The target is 2-iminobutanoate/2-iminopropanoate deaminase: MSSLIRKVISTAKAPGAIGPYSQAVLVDRTLYISGQIGMNPSSGQLVPGGVTEEANQALKNMGEILKAAGCDFTNVVKTTVLLADINDFNTVNEIYKQYFKSSFPARAAYQVAALPKGGRVEIEAVAVQGPLTTA

The starting antibody Fv, numbered sequentially along each chain, is: VH: EVQLVQSGAEVKKPGSSVKVSCKASGYDFGSNLFSWVRQAPGQGLEWMGEINILNGKAYYAQKFQGRVTITADESTSTAYMELSSLRSEDTAVYYCARYFAVDGSVSTYWGQGTLVTVSS VL: NFMLTQPHSVSESPGKTVTISCTRSSGSIDDDPVQWYQQRPGSAPTTVIYRSNKRPSGVPDRFSGSIDSSSNSASLTISGLKTEDEADYYCQSDDTSNNIEVFGGGTKLTVL

Backbone model:
């Protein structure tokens, strides 16, 4: 059995890691993406506009990380949506649908006690490098 | 140490093609995008296109669509740029560039450049 | 598509501070991180700023980058100017919607 190659995936177009983690890690064909919050990669600050704008920015950041790994949103098979307030779920869903349009990933969504920088939403994902076919 | 090493200078006739290589080495696992940028004598930097070596998908500047082909070999961390139907205005230094992340620091690294001279 | 516009040239004396502007023609400068590259004559470019305001390892702290949303521009500032800073400087940002990279036209810095 050969060893698997662990590859760190990183892009300047998404917020840099500010602690002991990677933006994403690729092993074999599986990409593990760190939780993305609505942080502007240039300023390092949460975008204004509340959960709607934060969700959009978080998914934009995820999209850049996906691209760096040779993927797009159609490669995502699992998401976890962390909310500061579960009552924001429907609002986040409307943004989420703009990025995940078909073959929806498996998903967990739940409220947490707090999110980094006082954010309203954080989204992490697992993706698999393509090509993928739908059975 | 992160390095991008390009193939050597070339002299070409109008109407021919050139293929420039760019090999990455070092312990950087960034975005895996290779960008190709050229610079004509006395001119600024001009983006030609990019490729992601993990999936082989390339994007091209409109100006070069149909004349440029960018390819990659993931196993050797090498990207290639081929420009066809060469003209005298294609005389330029051709650079590859790649995003790298090392020890929490991130940067774009540039190859040394490849001079392509197109003369009749 | 957007364009990035830089002054053609700037000059300043050793020890002084110079600022090079990079104005984005459409969309917000805040939407896409800005890189700055230094190119000395006869050499390949090197990165002096990434993510709009971060320095790669080995770049002196007298180099700094900033964003001004009100003028839709980025700036490269070099304090304590040295003769070795004489070079061409390029800003760069991505047009993510079109999957292209955009370079500014470049600025020749002369240190007098």
């Amino acid at each position: 059995m050969s060893s698997l190659i662990r590859k760190v995936i990183s892009t300047a177009k998404a917020p840099g890691a500010i602690g002991p983690y990677s933006q994403a890690v690729l092993v074999d064909r599986t990409l593990y993406i760190s939780g993305q919050i609505g942080m502007n990669p240039s300023s390092g600050q949460l975008v204004p506009g509340g959960v709607t704008e934060e969700a959009n920015q978080a998914l934009k950041n995820m999209g850049e990380i996906l691209k760096a790994a040779g993927c797009d949103f159609t490669n995502v098979v699992k998401t976890t949506v962390l909310l500061a307030d579960i009552n924001d779920f429907n609002t986040v869903n409307e943004i989420y649908k703009q990025y995940f349009k078909s073959s929806f990933p498996a998903r967990a969504a739940y409220q947490v006690a707090a999110l980094p920088k006082g954010g309203r939403v954080e989204i992490e994902a697992v993706a698999v490098q393509g090509p993928l076919t739908t059975a | 140490e992160v390095q991008l090493v390009q193939s050597g200078a070339e002299v070409k006739k109008p109407g021919s093609s050139v293929k420039v290589s760019c090999k990455a080495s070092g312990y950087d696992f960034g975005s895996n995008l290779f960008s190709w940028v050229r610079q004509a004598p006395g001119q600024g930097l001009e983006w030609m296109g990019e490729i992601n070596i993990l999936n082989g998908k390339a994007y091209y500047a409109q100006k070069f669509q149909g004349r440029v082909t960018i390819t990659a070999d993931e196993s050797t961390s090498t990207a290639y740029m081929e420009l066809s139907s060469l003209r005298s205005e294609d005389t330029a230094v051709y650079y590859c560039a790649r995003y790298f992340a090392v020890d929490g620091s991130v940067s774009t690294y540039w190859g040394q450049g490849t001079l392509v001279t197109v003369s009749s | 598509n957007f364009m990035l516009t830089q002054p053609h040239s700037v000059s300043e004396s050793p020890g002084k501070t110079v600022t090079i502007s990079c104005t984005r023609s459409s969309g917000s400068i805040d939407d896409d991180p800005v890189q700055w590259y230094q190119q000395r004559p006869g050499s390949a470019p090197t990165t002096v700023i990434y993510r709009s305001n971060k320095r790669p390892s080995g770049v002196p702290d007298r180099f700094s980058g900033s964003i001004d949303s009100s003028s839709n521009s980025a700036s490269l500032t070099i304090s304590g100017l040295k003769t070795e800073d004489e070079a061409d400087y390029y800003c760069q940002s991505d047009d993510t919607s079109n999957n292209i990279e955009v370079f500014g036209g470049g600025t020749k810095l002369t240190v007098l």

All structures and effects on binding described here are inferred by computation, and none is observed experimentally.

Round 1 combines heavy-chain G30Q in CDR-H1 with heavy-chain A101S in CDR-H3, and ranks worse than the starting design, which remains the baseline. The swaps give a flexible glycine a long polar side chain and add a hydroxyl to an alanine. Neither design can be placed reliably on the target, so contacts cannot explain the decline.

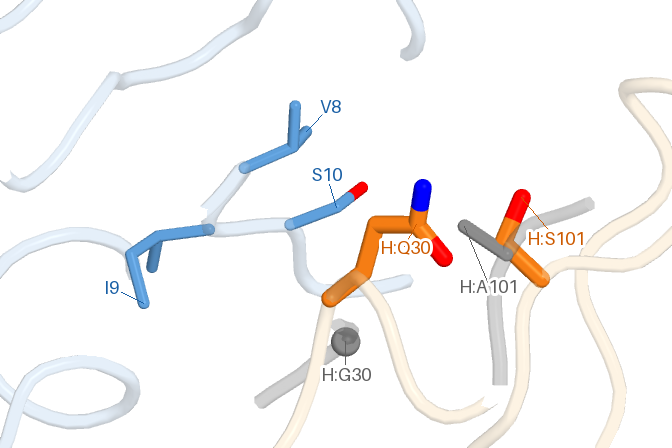
Heavy-chain G30Q and A101S are shown with target Val8, Ile9 and Ser10, with old side chains in gray, new ones in orange and target residues in blue. In every panel, a dashed line is a polar contact in that particular model; a bond that most other predictions lack is treated as absent in the text.

In round 2, light-chain R51H reduces predicted binding and is dropped. Histidine is shorter than arginine and mostly neutral, so CDR-L2 loses reach, charge and hydrogen-bond donors. The binding mode is uncertain before and after, which leaves open whether any of these matters.

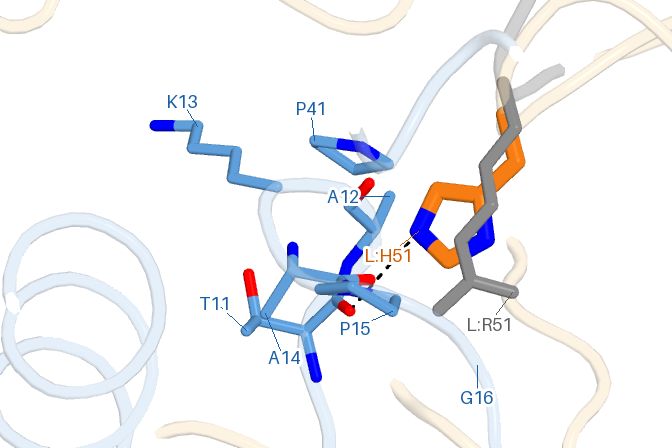
Light-chain R51H is shown with target Thr11 through Gly16 and Pro41.

Round 3 pairs heavy-chain N55R and Y99W, and the variant is less likely to bind, by the model. Both swaps add bulk, in CDR-H2 and CDR-H3 respectively, and arginine also adds a positive charge. There is no dependable complex to interpret, and neither swap is kept.

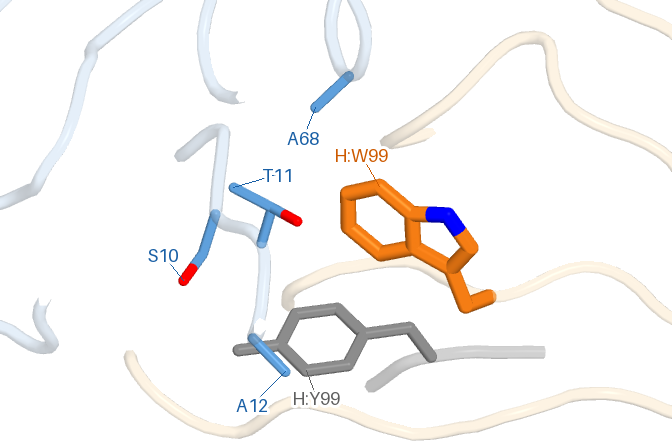
Heavy-chain Y99W appears with target Ser10, Thr11, Ala12 and Ala68.

Heavy-chain S31K, in round 4, gives lower predicted affinity. A small hydroxyl side chain in CDR-H1 becomes long and positively charged, but its partners on the target are unresolved. The baseline stands.

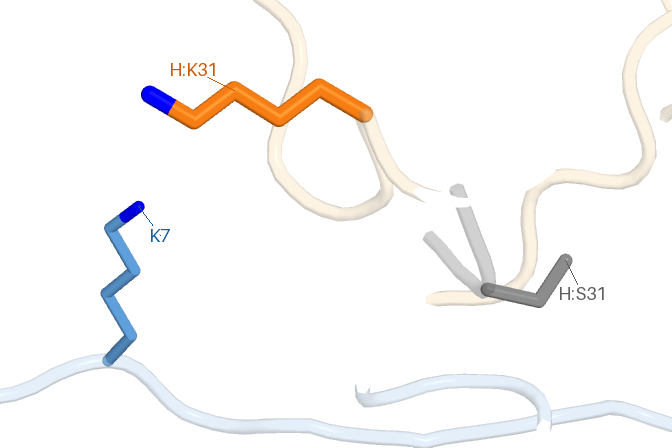
Heavy-chain S31K is shown with target Lys7, with the old binder overlaid on the new pose.

Round 5 makes heavy-chain F29S and G30T together and ranks worse. CDR-H1 loses an aromatic ring and takes a branched residue in place of glycine. The docking remains uncertain and the two effects cannot be separated. Both swaps are discarded.

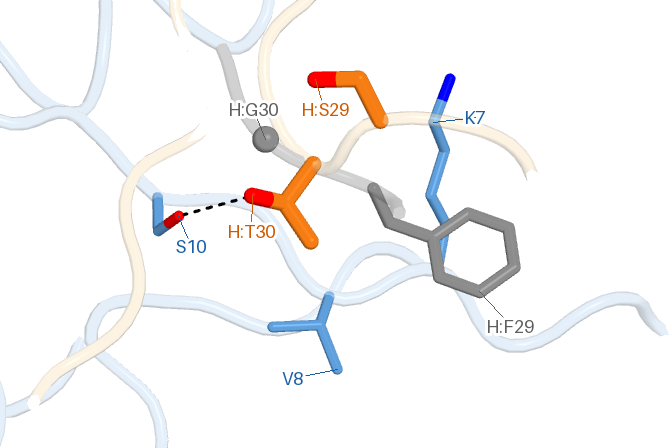
Heavy-chain F29S and G30T appear with target Lys7, Val8 and Ser10.

With light-chain P33N in round 6, predicted binding is reduced. Proline restricts the backbone, so replacing it may loosen CDR-L1, although no trustworthy pose is available to support this. Light-chain Pro33 stays.

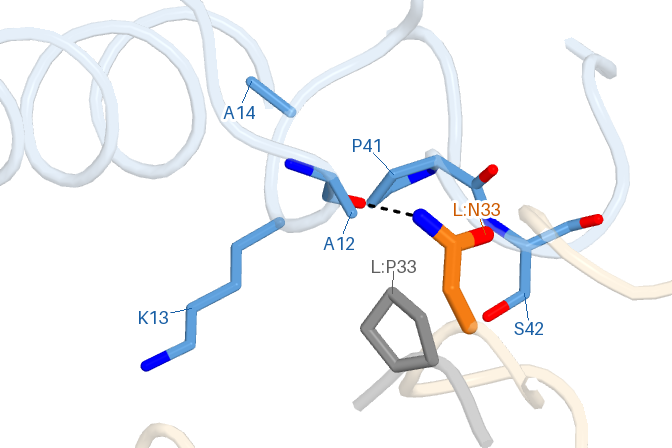
Light-chain P33N is shown with target Ala12, Lys13, Ala14, Pro41 and Ser42.

Round 7 makes heavy-chain F29Y, which ranks better and becomes the baseline. The Fv now takes a well-defined position on the target, with heavy-chain Tyr29 in CDR-H1 resting against target Val8. An aromatic ring suits a nonpolar neighbor, but phenylalanine has one too, so this contact does not explain the benefit of the added hydroxyl.

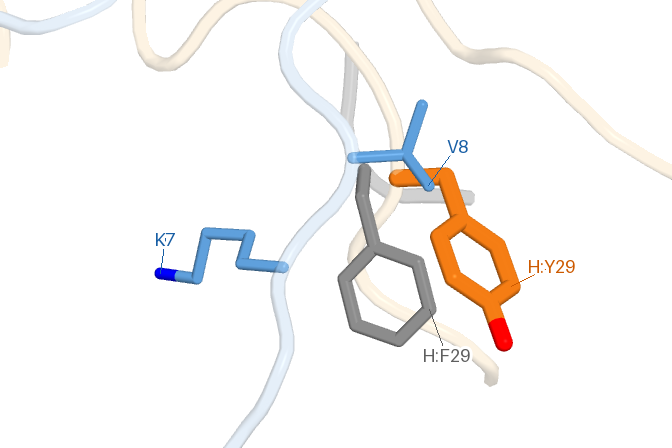
Heavy-chain F29Y is shown with target Lys7 and Val8.

In round 8, heavy-chain G30S makes predicted affinity far lower and is rejected. In the baseline, heavy-chain Gly30 forms a backbone-to-backbone hydrogen bond with target Val8, whereas the serine variant has no reliable pose. Glycine probably permits a close approach or a backbone conformation that even a small side chain disturbs. That would also fit rounds 1 and 5, although each includes a second swap.

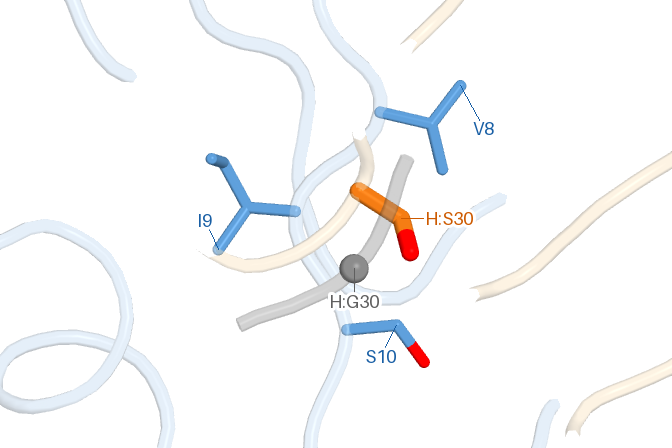
Heavy-chain G30S appears with target Val8, Ile9 and Ser10.

Light-chain S52H, in round 9, leaves the design far less likely to bind, by the model. Light-chain Ser52 in CDR-L2 hydrogen-bonds to target Ser42, and with histidine the complex is no longer well defined. The ring may be too large for a site where two serines meet, and the baseline keeps its serine.

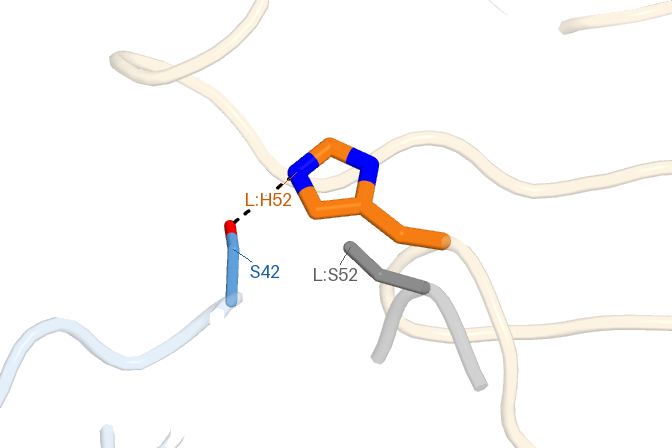
Light-chain S52H is shown with target Ser42.

Round 10 makes heavy-chain Y99E, and predicted binding is greatly improved. The CDR-H3 tyrosine lies against target Ser10, Thr11 and Ala12 and hydrogen-bonds to the Ala12 backbone. Glutamate retains that bond and the packing against target Thr11, and adds a hydrogen bond to Thr11.

Elsewhere, heavy-chain Gly30 gains a backbone-to-backbone bond with target Ser10, while heavy-chain Leu33 and Asn52 settle against target Lys67 and Gly70, respectively. A slimmer polar side chain plausibly lets the heavy chain sit closer, a reading compatible with the tryptophan variant of round 3. The swap is carried forward.

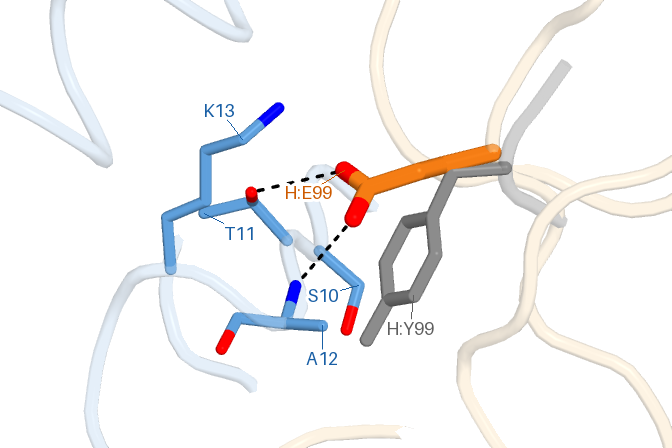
Heavy-chain Y99E appears with target Ser10, Thr11, Ala12 and Lys13.

In round 11, light-chain D30L and N53K together rank better, and both enter the baseline. In CDR-L1, leucine preserves the backbone hydrogen bond to target Asn40 and adds packing against that residue. In CDR-L2, lysine gives up the asparagine's hydrogen bond to the backbone of target Ser42 and only grazes Ser42 and Ser43. Light-chain Tyr50, in the framework, also comes to rest on target Ala12. The added packing may outweigh the lost bond, but neither swap is tested alone.

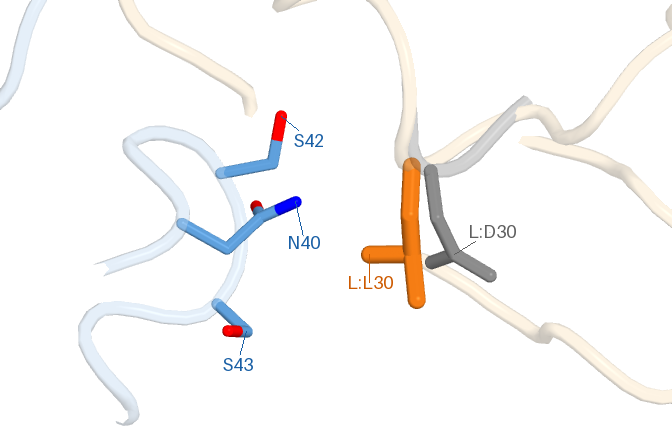
Light-chain D30L is shown with target Asn40, Ser42 and Ser43.

Heavy-chain Y29L, in round 12, leaves predicted binding essentially unchanged. Leucine contacts target Val8 as tyrosine does, suggesting that this contact needs neither a ring nor a hydroxyl in the current design. The baseline retains tyrosine.

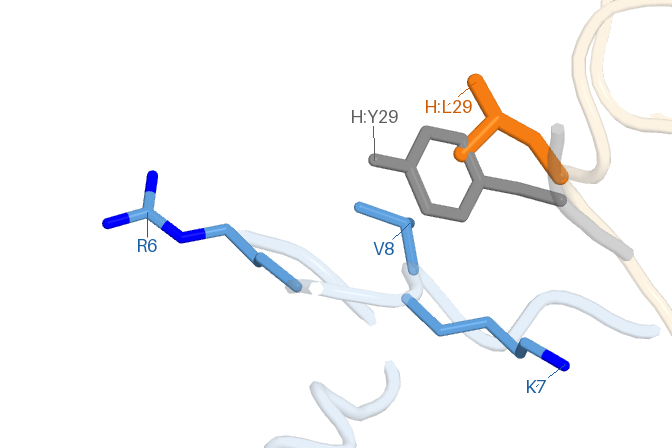
Heavy-chain Y29L appears with target Arg6, Lys7 and Val8.

Round 13 combines light-chain L30I and T96S and ranks about level with the baseline, so neither is adopted. Isoleucine keeps the backbone hydrogen bond to target Asn40 but loses the packing there. In CDR-L3, threonine only brushes target Glu64, and serine makes similarly marginal contact with target Lys60 and Glu64. These conservative swaps appear to be tolerated, though opposing effects could cancel.

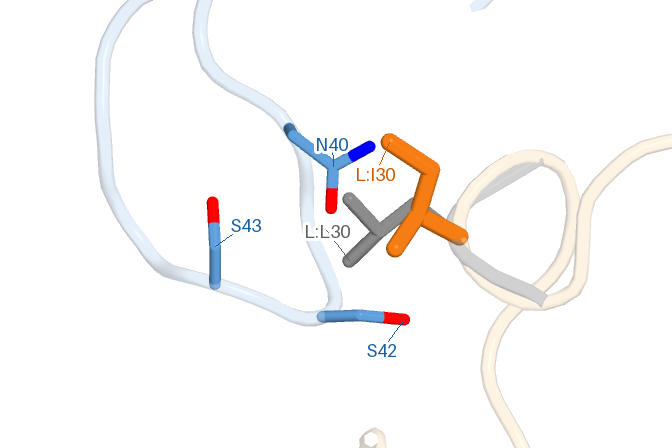
Light-chain L30I is shown with target Asn40, Ser42 and Ser43.

With heavy-chain Y29A and S31N in round 14, predicted affinity is higher, and the pair is kept. Alanine surrenders most of the tyrosine's contact with target Val8. Asparagine maintains the serine's backbone-to-backbone bond with target Ser10, adds a hydrogen bond to target Thr11 and lies against target Ala68. Heavy-chain Glu99 also shifts its packing from target Thr11 to Ala12 and forms a salt bridge with target Lys13.

The new polar contacts offer a likely explanation, but the smaller residue at heavy-chain position 29 may help the loop make them, so the credit belongs to the pair.

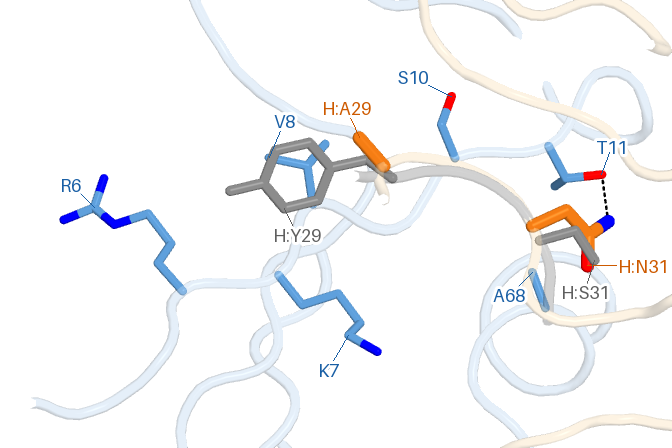
Heavy-chain Y29A and S31N appear with target Arg6, Lys7, Val8, Ser10, Thr11 and Ala68.

Round 15 applies heavy-chain G30S to this baseline, and predicted binding is sharply reduced. Serine presses against target Ile9 and Ser10 and keeps the backbone bond to Ser10, but loses the glycine's bond to target Val8. The disruption extends along CDR-H1: heavy-chain Asp28 loses its salt bridge with target Lys7, and heavy-chain Asn31 loses its hydrogen bonds to target Ser10 and Thr11. A side chain here appears to push the loop out of alignment with the target backbone. Glycine is retained.

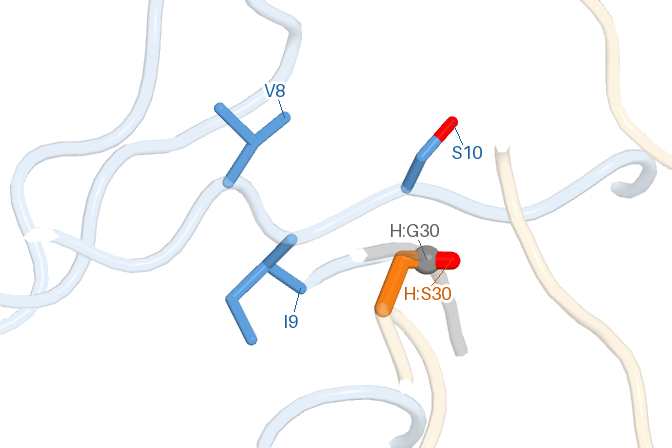
Heavy-chain G30S is shown with target Val8, Ile9 and Ser10.

In round 16, heavy-chain V106F ranks worse and is not kept. Both residues at this CDR-H3 position lie against target Ser10, Thr11 and Ala12, and the differences arise in CDR-H1. Heavy-chain Gly30 and Asn32 lose their backbone-to-backbone bonds with target Val8 and Ala68, respectively, and heavy-chain Asn31 trades its hydrogen bond to target Thr11 for packing. The larger side chain probably displaces the neighboring loop relative to the target.

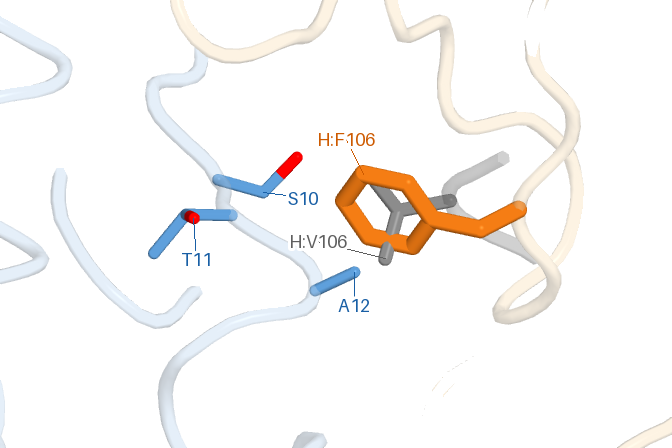
Heavy-chain V106F appears with target Ser10, Thr11 and Ala12.

The best design overall is the round 14 variant, which ranks far better than the start and has a confidently modelled interface. It carries heavy-chain F29A, S31N and Y99E with light-chain D30L and N53K, and its sequence is: VH: EVQLVQSGAEVKKPGSSVKVSCKASGYDAGNNLFSWVRQAPGQGLEWMGEINILNGKAYYAQKFQGRVTITADESTSTAYMELSSLRSEDTAVYYCAREFAVDGSVSTYWGQGTLVTVSS VL: NFMLTQPHSVSESPGKTVTISCTRSSGSILDDPVQWYQQRPGSAPTTVIYRSKKRPSGVPDRFSGSIDSSSNSASLTISGLKTEDEADYYCQSDDTSNNIEVFGGGTKLTVL

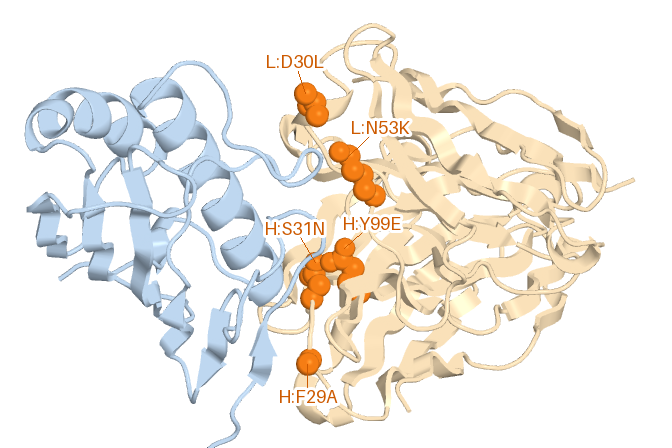
The whole final complex is shown with the target in pale blue, the binder in pale orange and the side chains that differ from the start as orange spheres.

Against this target, the predictions favor a binder that closely follows the strand and loop from Lys7 to Lys13. Heavy-chain Gly30 and Asn31 bond to the target backbone, and the acidic heavy-chain Asp28 and Glu99 pair with target Lys7 and Lys13 at either end. The clearest preferences are for glycine at heavy-chain position 30 and for glutamate over tyrosine at 99, with compact valine preferred to phenylalanine at 106. Heavy-chain position 29 is more permissive once the interface is established, accepting leucine or, alongside Asn31, alanine.

Two further patches complete the modelled interface. Around target Lys67 to Gly70, heavy-chain Glu50 supplies a salt bridge, heavy-chain Asn32, Asn52 and Asn55 bond to the backbone, and heavy-chain Leu33 and Leu54 provide nonpolar packing, although no round isolates these residues. Around target Asn40 to Ser43, light-chain Leu30, Pro33 and Ile67 provide packing, and the small light-chain Ser52 forms a hydrogen bond. Light-chain Arg51 links this patch to the first, touching target Pro41 while bonding to the backbone of target Thr11, Ala12 and Ala14.

The predictions disfavor a side chain at heavy-chain position 30, lysine at 31 and aromatic bulk at 99 or 106, as well as histidine at light-chain position 51 or 52 and asparagine in place of light-chain Pro33. They favor side chains that add polar contacts while leaving room for the binder and target backbones to meet.